# Design review: a minibinder against cyanobacterial XisI

Target, the XisI protein from Cyanobacteriota: MKTTNQLLDLEKWRETLIKIWQYYAAFPYHYGNMKTYTSVSRDGNHFLLVYKGWEDGRRVYGTIVHAEIRNDKIWIHYDDIENGITGELVDAGVPKDRIVLAFHPLEIRQHTWSPVV

Starting design, a 63-residue minibinder: MRRLRVRVSVIGADPRTGEVLVRIAVEDEDGRRVAPYRFAPVRSADEVERARRRALARARRLV

Structure prediction before any mutation:
């Protein structure tokens, strides 16, 4: 159940997310055969920044950022922005306590802790 | 110990702002990627160099 104020907050978050994603997708000059673009789910709750193209004759493709609006929070499922996308969300007015890193923080690649056997 | 190399690819540029979007890859000596890519807007050679150093340090913690 969502109040009118909660629905307005969600629409503001959608506007914020698309504005930030489009910054990365809207660079006017492209180099090589690489392109970035934004994709938003039909329900308006999944925001993807994607790259695709060719480098050295090989296909390159993947997700740069994937955010989901769910349960009155923004869940960051993937984030390959060097300084992280979270700071940009906070600077744009998203409360820090509403942003959740959905990938386990202790399992971030630079902290992979696996027994060597 | 394997040597790692950092490759920076320019994806886009906006001459009005002076920003360049780069993709940063860390590769082993066989050219295989050893860490997730990183994407950064940068405005200067100094920012590129800092991003390269951070990417290398991050990748070395994974090996």
């Amino acid at each position: 159940m969502k109040t009118t104020n909660q629905l307005l907050d969600l629409e503001k978050w959608r506007e914020t997310l698309i504005k930030i994603w489009q910054y990365y997708a809207a660079f006017p000059y492209h180099y090589g055969n690489m392109k970035t673009y934004t994709s938003v789910s039909r329900d308006g709750n999944h925001f993807l920044l994607v790259y695709k193209g060719w480098e050295d004759g090989r296909r390159v493709y993947g997700t740069i950022v994937h955010a989901e609006i769910r349960n009155d929070k923004i869940w960051i499922h993937y984030d390959d922005i060097e300084n992280g996308i979270t700071g940009e969300l906070v600077d744009a007015g998203v409360p820090k306590d509403r942003i959740v890193l959905a990938f386990h923080p202790l399992e971030i690649r630079q902290h992979t802790w696996s027994p060597v056997v | 110990m394997r040597r790692l190399r950092v490759r920076v690819s320019v994806i886009g540029a906006d001459p009005r702002t002076g920003e360049v979007l780069v993709r940063i890859a860390v590769e082993d000596e066989d050219g295989r990627r050893v860490a997730p890519y990183r994407f950064a807007p940068v405005r200067s050679a100094d920012e590129v160099e800092r991003a390269r150093r951070r990417a290398l340090a991050r990748a070395r913690r994974l090996v």

The site on XisI combines an aromatic and aliphatic surface (target Y23, Y24, F27, M34, Y51, I64 and I81), a loop running through target Y29 and Y31, and acidic patches at target E55/D56 and D80/E82. The binder's first strand pairs with the backbone of that loop, its second lies across the hydrophobic surface, and its third pairs with target D80 and E82. Arginines on the binder's helix also reach target E82.

All structures and binding effects here are computed rather than measured, and may be mistaken. Target residues are labelled as such, and all others belong to the binder.

## The first strand and the helix

Trial 1 combines I11P, R54Y and R58L. In the starting design, I11 makes a backbone hydrogen bond with target Y31, while R54 and R58 on the helix form salt bridges with target E82. The binder is now predicted to bind far less readily. No reliable pose emerges, so the new contacts are unknown. Proline lacks the amide hydrogen used in strand pairing, and neither new helix residue is positively charged, so either change could be responsible.

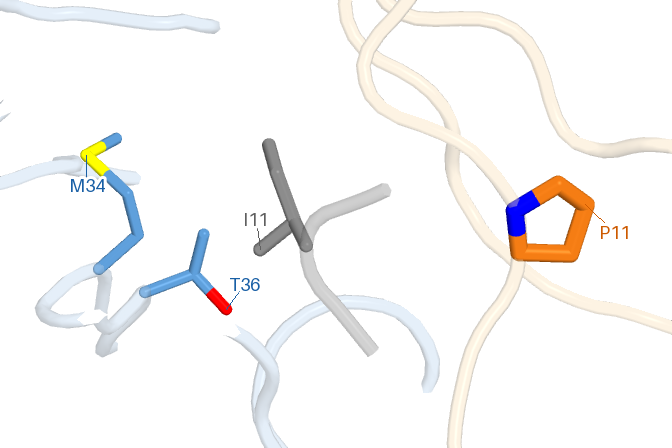
I11P near target M34 and T36, with the variant laid onto the earlier pose, the old side chain gray, the new one orange and target residues blue. In every panel, a dashed line is a polar contact in that particular model; the text follows the consensus of the predictions, so the two can differ.

Trial 2 pairs E19A with R58I. E19, on the second strand, lies against target Y23 and hydrogen-bonds to it, and R58 bridges to target E82. The predicted call is reduced binding. A19 rests on target F27, and I58 finds no lasting partner. Losing a positive charge beside the acidic patch is a plausible cost, though the replacements are not separated.

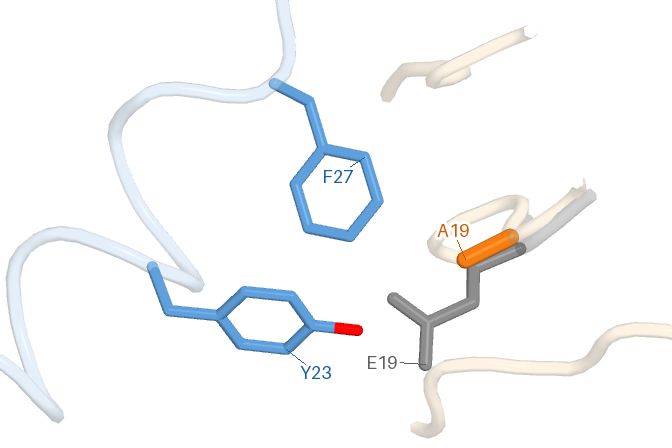
E19A beside target Y23 and F27.

Trial 3 makes A40D and R58K, where the third-strand alanine touches target E82 and the arginine pairs with its charge. The modelled association seems to hold, and the starting design remains the current lead. D40 still touches target E82 and K58 keeps the salt bridge, suggesting that lysine can stand in for arginine. The bridges from R7 to target D56 and from R54 to target E82 disappear without a net penalty.

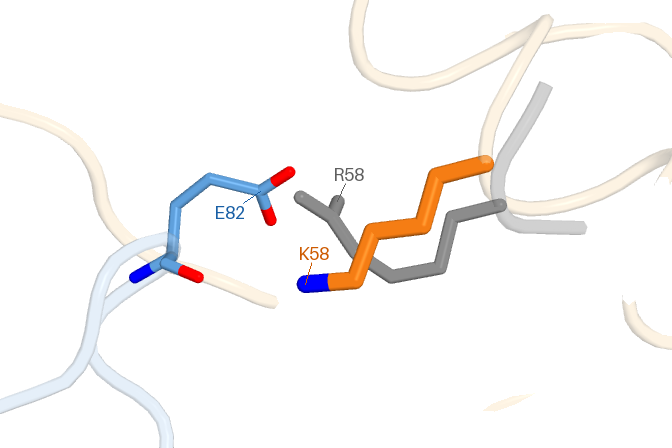
R58K beside target E82, with the old binder laid onto the new pose.

Trial 4 puts S9N and I11A into the first strand, where S9 hydrogen-bonds to target E55 and I11 pairs with the backbone of target Y31. The binder is expected to bind less readily. N9 only grazes target E55, and A11 makes faint contact with the target's Y29 to Y31 loop and M34. Alanine may be too small to seat the strand, or asparagine poorly shaped for the serine's bond.

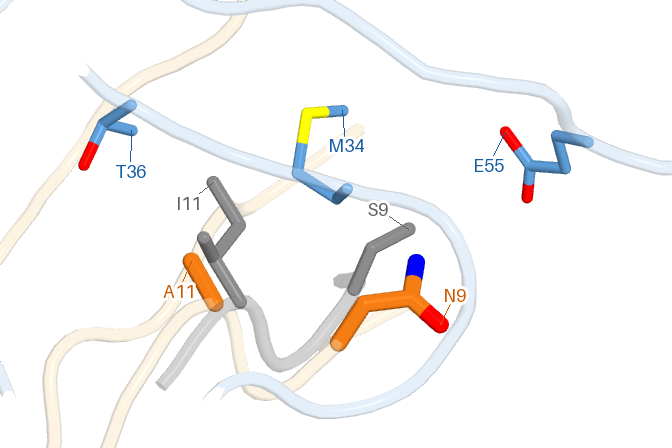
I11A and S9N near target M34, T36 and E55.

## The first and third strands

Trial 5 introduces I11L and P41V. I11 pairs with target Y31, and P41 on the third strand sits against target Y23 and Y24. The prediction is enhanced binding, and this design becomes the current lead. L11 settles against target M34, while V41 keeps both tyrosines and adds target F27. Better hydrophobic fit at either position may explain the gain, and valine also suits a strand better than proline does.

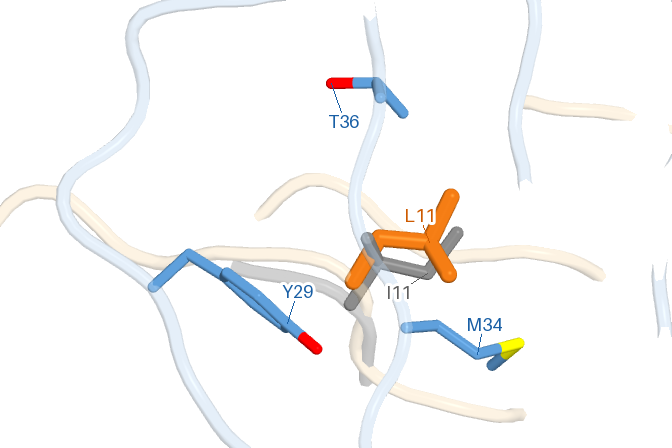
I11L among target Y29, M34 and T36.

Trial 6 makes L11F and V41E, replacing the leucine on target M34 and the valine on target Y23, Y24 and F27. The computed association seems to deteriorate sharply. F11 reaches target M34, T36 and Y51, while E41 engages only target Y23, by packing and a hydrogen bond. A carboxylate among aromatic rings is a likely liability because it must shed water, although the larger ring at position 11 may also disturb the fit.

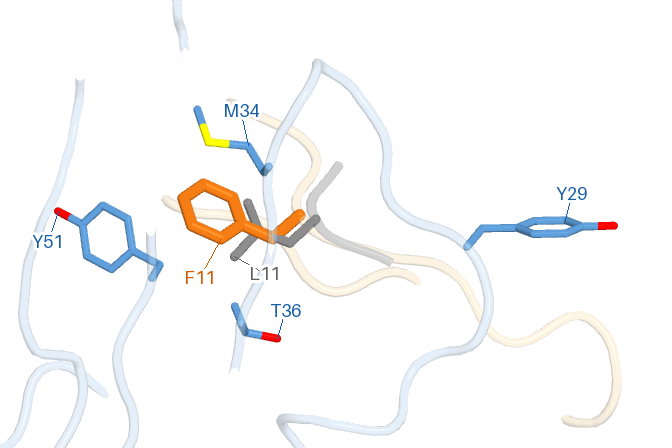
L11F among target Y29, M34, T36 and Y51.

Trial 7 combines S9T, P36S and Y37P. S9 hydrogen-bonds to target E55; in the loop before the third strand, P36 brushes target D80 and Y37 rests on target Y51. The binder is now predicted to bind more readily, and all three replacements enter the current lead. T9 keeps the bond, S36 gains one to target D80, and P37 only skims target Y51 and D80. Threonine's strand preference, the new bond or a better-set loop could outweigh the lost tyrosine contact.

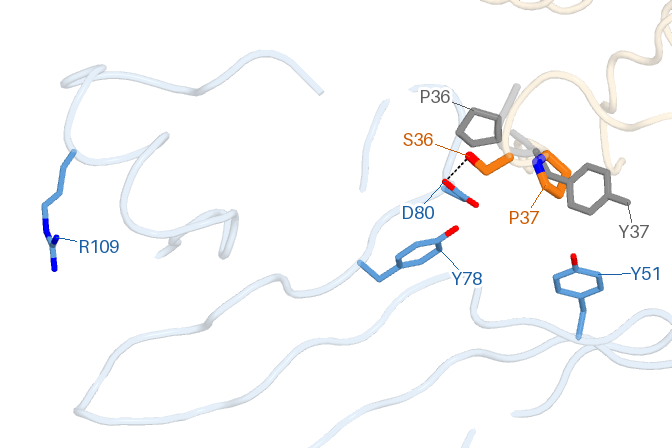
P36S and Y37P near target Y51, Y78, D80 and R109.

Trial 8 brings D14N, F39Y and V41P. D14 touches target F27 and P28, F39 lies against target Y51, I64 and D80, and V41 meets target Y23, Y24 and F27. The predicted call is greatly reduced binding. Y39 preserves the phenylalanine's contacts, but N14 retains only target P28 and P41 only target Y24. Thinner coverage of the aromatic surface probably matters, and burying the added hydroxyl at position 39 may cost more.

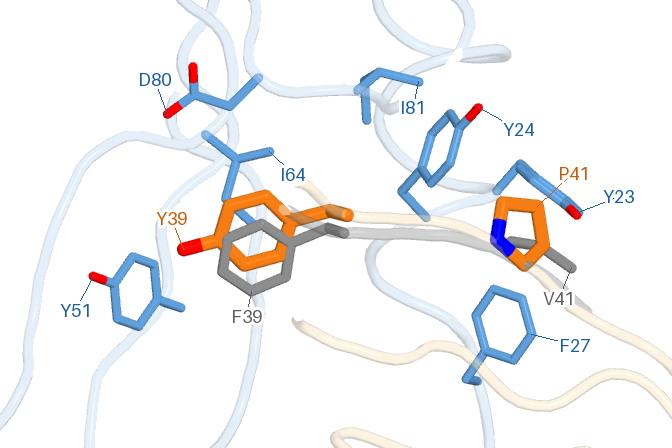
F39Y and V41P against target Y23, Y24, F27, Y51, I64, D80 and I81.

## The hydrophobic centre and its rim

Trial 9 makes L21K and R54L. L21, on the second strand, contacts target Y24 and F27, and R54 bridges to target E82. The modelled association seems to deteriorate severely. K21 touches target F27 and hydrogen-bonds to target T36 and the backbone of target Y24, while L54 scarcely reaches target E82. Those bonds probably fail to repay the burial of a charge, though the helix replacement may contribute.

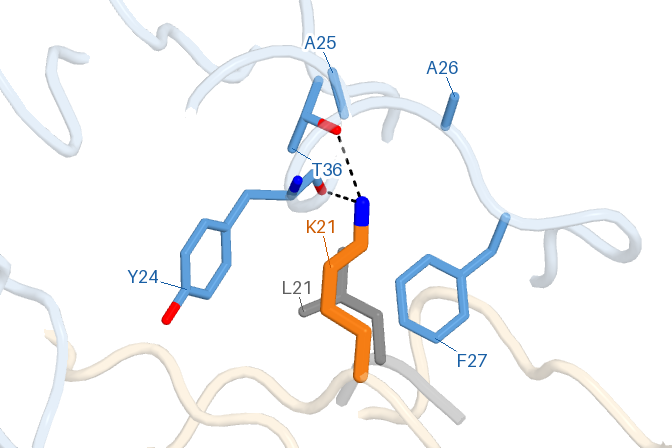
L21K beside target Y24, A25, A26, F27 and T36.

Trial 10 pairs L21W with A45E. L21 contacts target Y24 and F27, whereas A45 on the helix has no regular partner. The binder is expected to bind more readily, and both replacements join the current lead. W21 keeps the leucine's partners, extends to target I64 and I81, and hydrogen-bonds to target T36. E45 stays off the interface, so the likelier cause is the indole, which offers a broad nonpolar face and an uncharged hydrogen-bond donor.

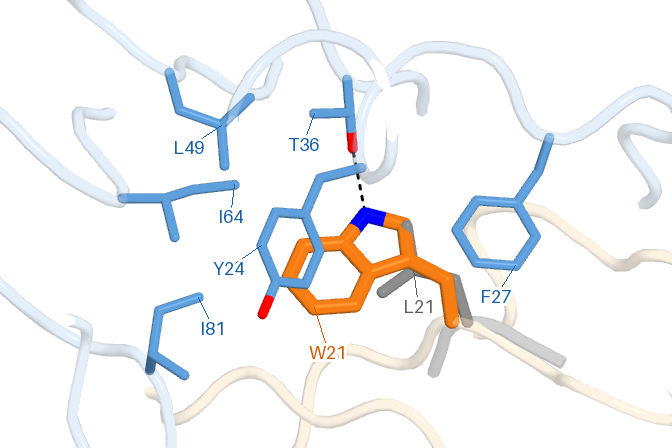
L21W among target Y24, F27, T36, L49, I64 and I81.

Trial 11 introduces A13V and T17R. A13 pairs with the backbone of target Y29 and touches target Y31, while the loop residue T17 makes no consistent contact. The prediction is essentially unchanged binding, and neither replacement is kept. V13 reproduces the alanine's contacts and R17 remains unengaged, so position 13 appears to have room for a small branched side chain.

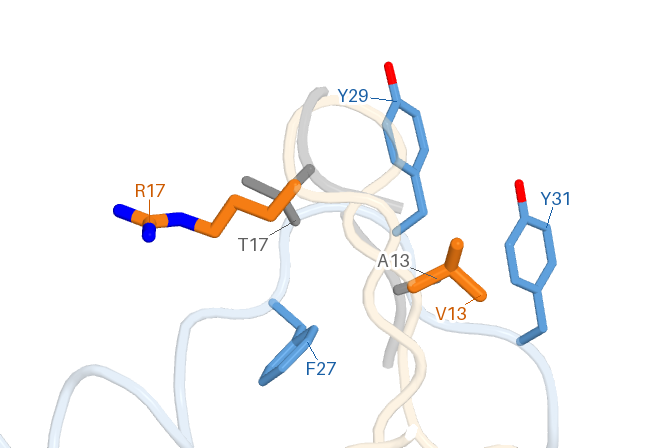
A13V and T17R near target F27, Y29 and Y31.

Trial 12 combines E19I and R38H. E19 contacts target Y23 and F27, hydrogen-bonding to the tyrosine; R38, on the third strand, bridges to target D80 and bonds to the backbone of target I81. The computed association seems to deteriorate. I19 retains only target F27, and H38 hardly meets target D80 and E82. Histidine, shorter and mostly neutral, is probably a poor substitute beside these acids.

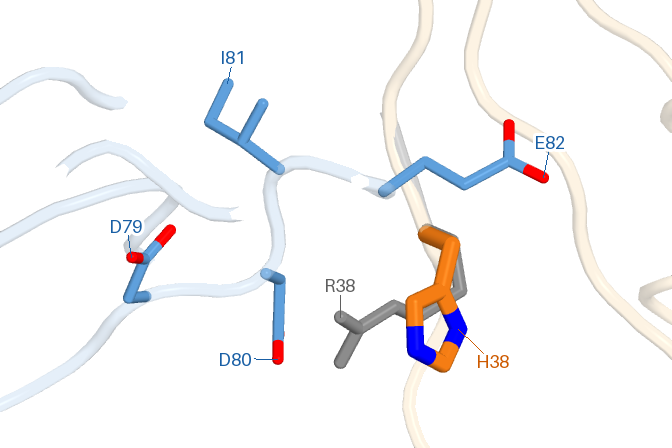
R38H beside target D79, D80, I81 and E82.

## The second strand and its neighbours

Trial 13 makes R23I, V34A and R38Y. R23 lies along target M34 and Y51 and bridges to target E55, V34 sits in a loop off the interface, and R38 engages target D80 and I81. The binder is predicted to bind much less readily. I23 merely brushes target Y51, A34 stays unengaged, and Y38 rests on target E82. Removing positive charge opposite both acidic patches is a likely cause.

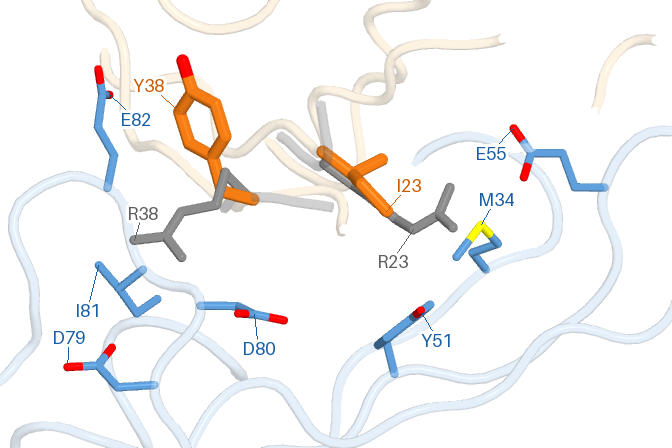
R38Y and R23I with target M34, Y51, E55 and D79 through E82.

Trial 14 pairs W21T with S36V. W21 spans target Y24, F27, I64 and I81 and bonds to target T36, while S36 in the current lead only skims target Y78 and D80. The predicted call is a large reduction in binding. T21 reaches just target F27, and V36 is as peripheral as the serine. The small side chain presumably leaves the hydrophobic centre unfilled; R38 also loses its bridge to target D80.

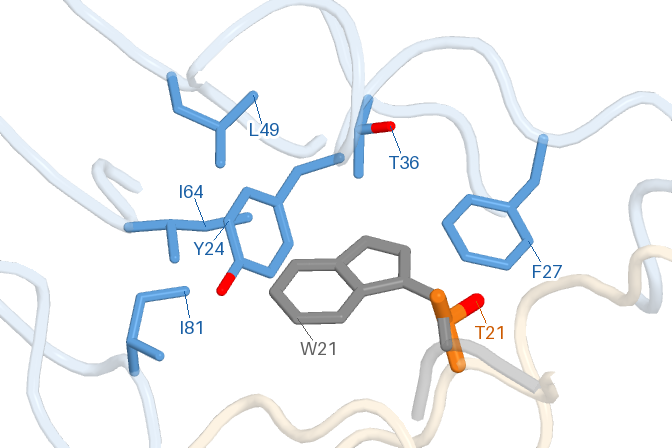
W21T among target Y24, F27, T36, L49, I64 and I81.

Trial 15 combines A13L, E19I and V34N. A13 meets target Y29 and Y31, E19 meets target Y23 and F27, and V34 has no stable partner. The modelled association seems to deteriorate greatly. L13 keeps the backbone bond and lies against both loop tyrosines, I19 loses target Y23, and N34 remains unengaged. These contacts do not readily explain so large a drop; crowding at position 13 or an altered binder loop are possibilities.

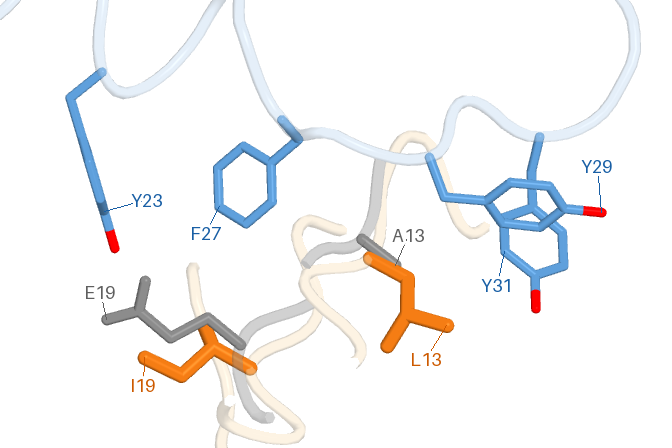
A13L and E19I near target Y23, F27, Y29 and Y31.

Trial 16 makes R23V and V34N, replacing the arginine that contacts target M34, Y51 and E55 and the same outlying valine. The binder is expected to bind far less readily. Neither new residue holds a target contact, and W21 slips off target I64. Valine at position 23 lacks both reach and charge, which could explain the loss, but V34N is shared with the previous trial and may matter too.

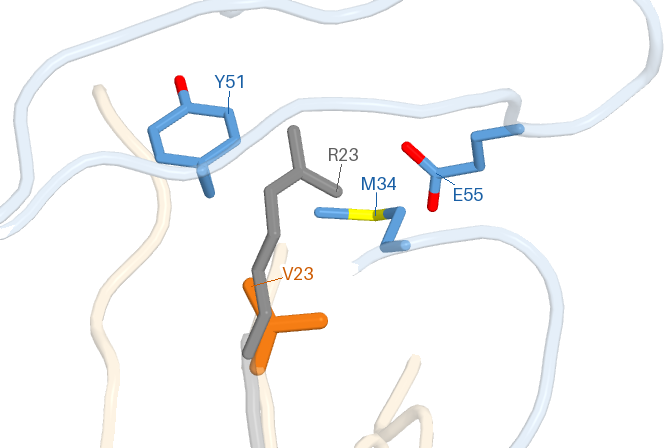
R23V facing target M34, Y51 and E55.

Trial 17 brings A13W, R23Y and V34Q. A13 engages target Y29 and Y31, R23 engages target M34, Y51 and E55, and V34 lies apart. The prediction is strongly reduced binding. W13 preserves the alanine's contacts, Y23 touches target M34 and hydrogen-bonds to target E55, and Q34 finds no partner. A neutral bond may not replace the salt bridge, although bulk at position 13 and the loop change remain suspects.

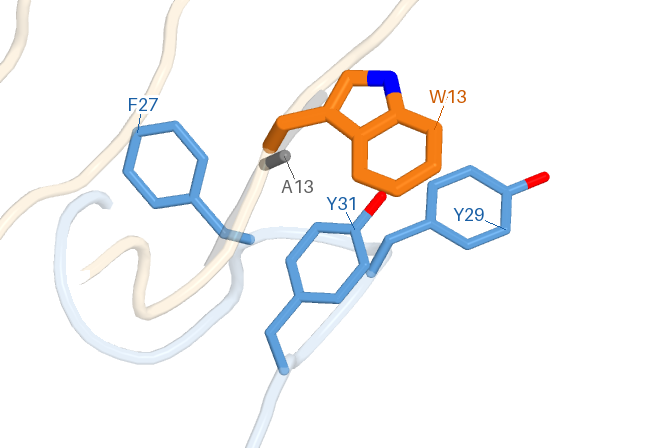
A13W beside target F27, Y29 and Y31.

Trial 18 pairs W21L with R33P. W21 contacts target Y24, F27, T36, I64 and I81, while the loop residue R33 grazes target Y51. The computed association seems to deteriorate. L21 keeps only target Y24 and F27, and P33 makes no lasting contact. This mirrors trial 10 with a different accompanying replacement, strengthening the inference that tryptophan's reach is useful.

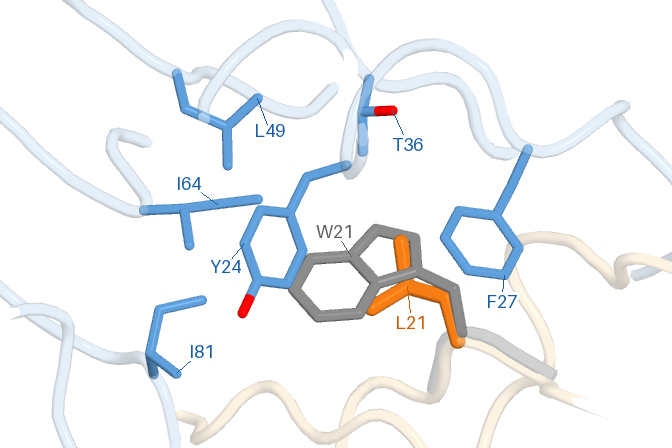
W21L among target Y24, F27, T36, L49, I64 and I81.

Trial 19 makes E19K and A40T. E19 hydrogen-bonds to target Y23 and also touches target F27, while A40 lightly meets target E82. The binder is predicted to bind about as before, and the current lead stays. K19 only brushes those rings, T40 remains marginal, and S36 regains its bond to target D80. Tolerance of this charge reversal suggests that the bond to target Y23 is dispensable.

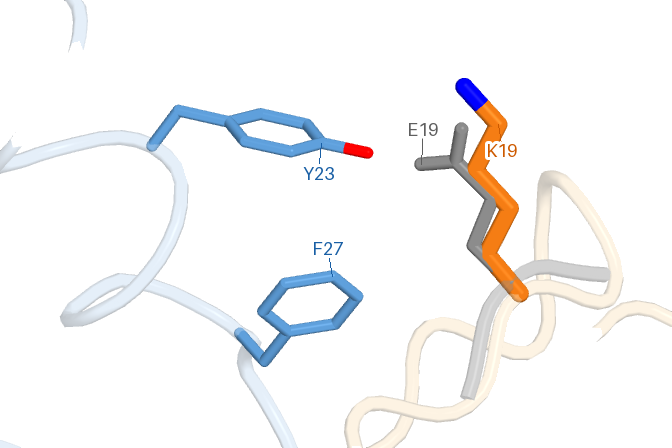
E19K beside target Y23 and F27.

## The whole interface

The best design overall comes from trial 10 and carries S9T, I11L, L21W, P36S, Y37P, P41V and A45E. It is predicted to bind far better than the starting design, with a confidently modelled interface.

Final sequence: MRRLRVRVTVLGADPRTGEVWVRIAVEDEDGRRVASPRFAVVRSEDEVERARRRALARARRLV

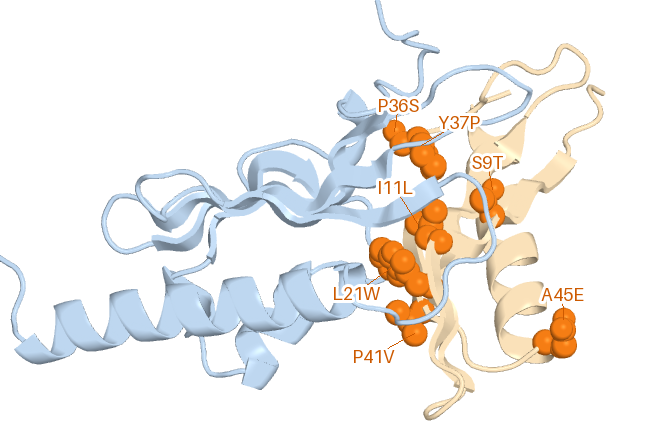
The final complex, with the target pale blue, the binder pale orange and side chains that differ from the start as orange spheres.

The predictions favor a binder whose outer strands pair with the target's backbone, through A13 to target Y29 and through F39 to target D80 and E82, with nonpolar side chains covering the surface between. Tryptophan is the preferred residue among those tried at position 21, where it spans the hydrophobic centre and bonds to target T36. Around it, the favored design has leucine at 11 against target M34, phenylalanine at 39 against target Y51 and I64, and valine at 41 against target Y23, Y24 and F27.

At the rim, the predictions favor long, positively charged side chains: R23 for target E55, R38 for target D80, and arginine or lysine at 58 for target E82. Position 13 accepts alanine or valine, positions 17 and 40 appear tolerant, and position 19 accepts glutamate or lysine.

They disfavor designs with a charge at 21 or 41, a small residue at 21, proline, alanine or phenylalanine at 11, or a bulky residue at 13. Every design that replaces V34 also fares much worse, so that valine is worth retaining despite its lack of target contact. Because every trial changes several residues together, each of these preferences is an inference from combinations.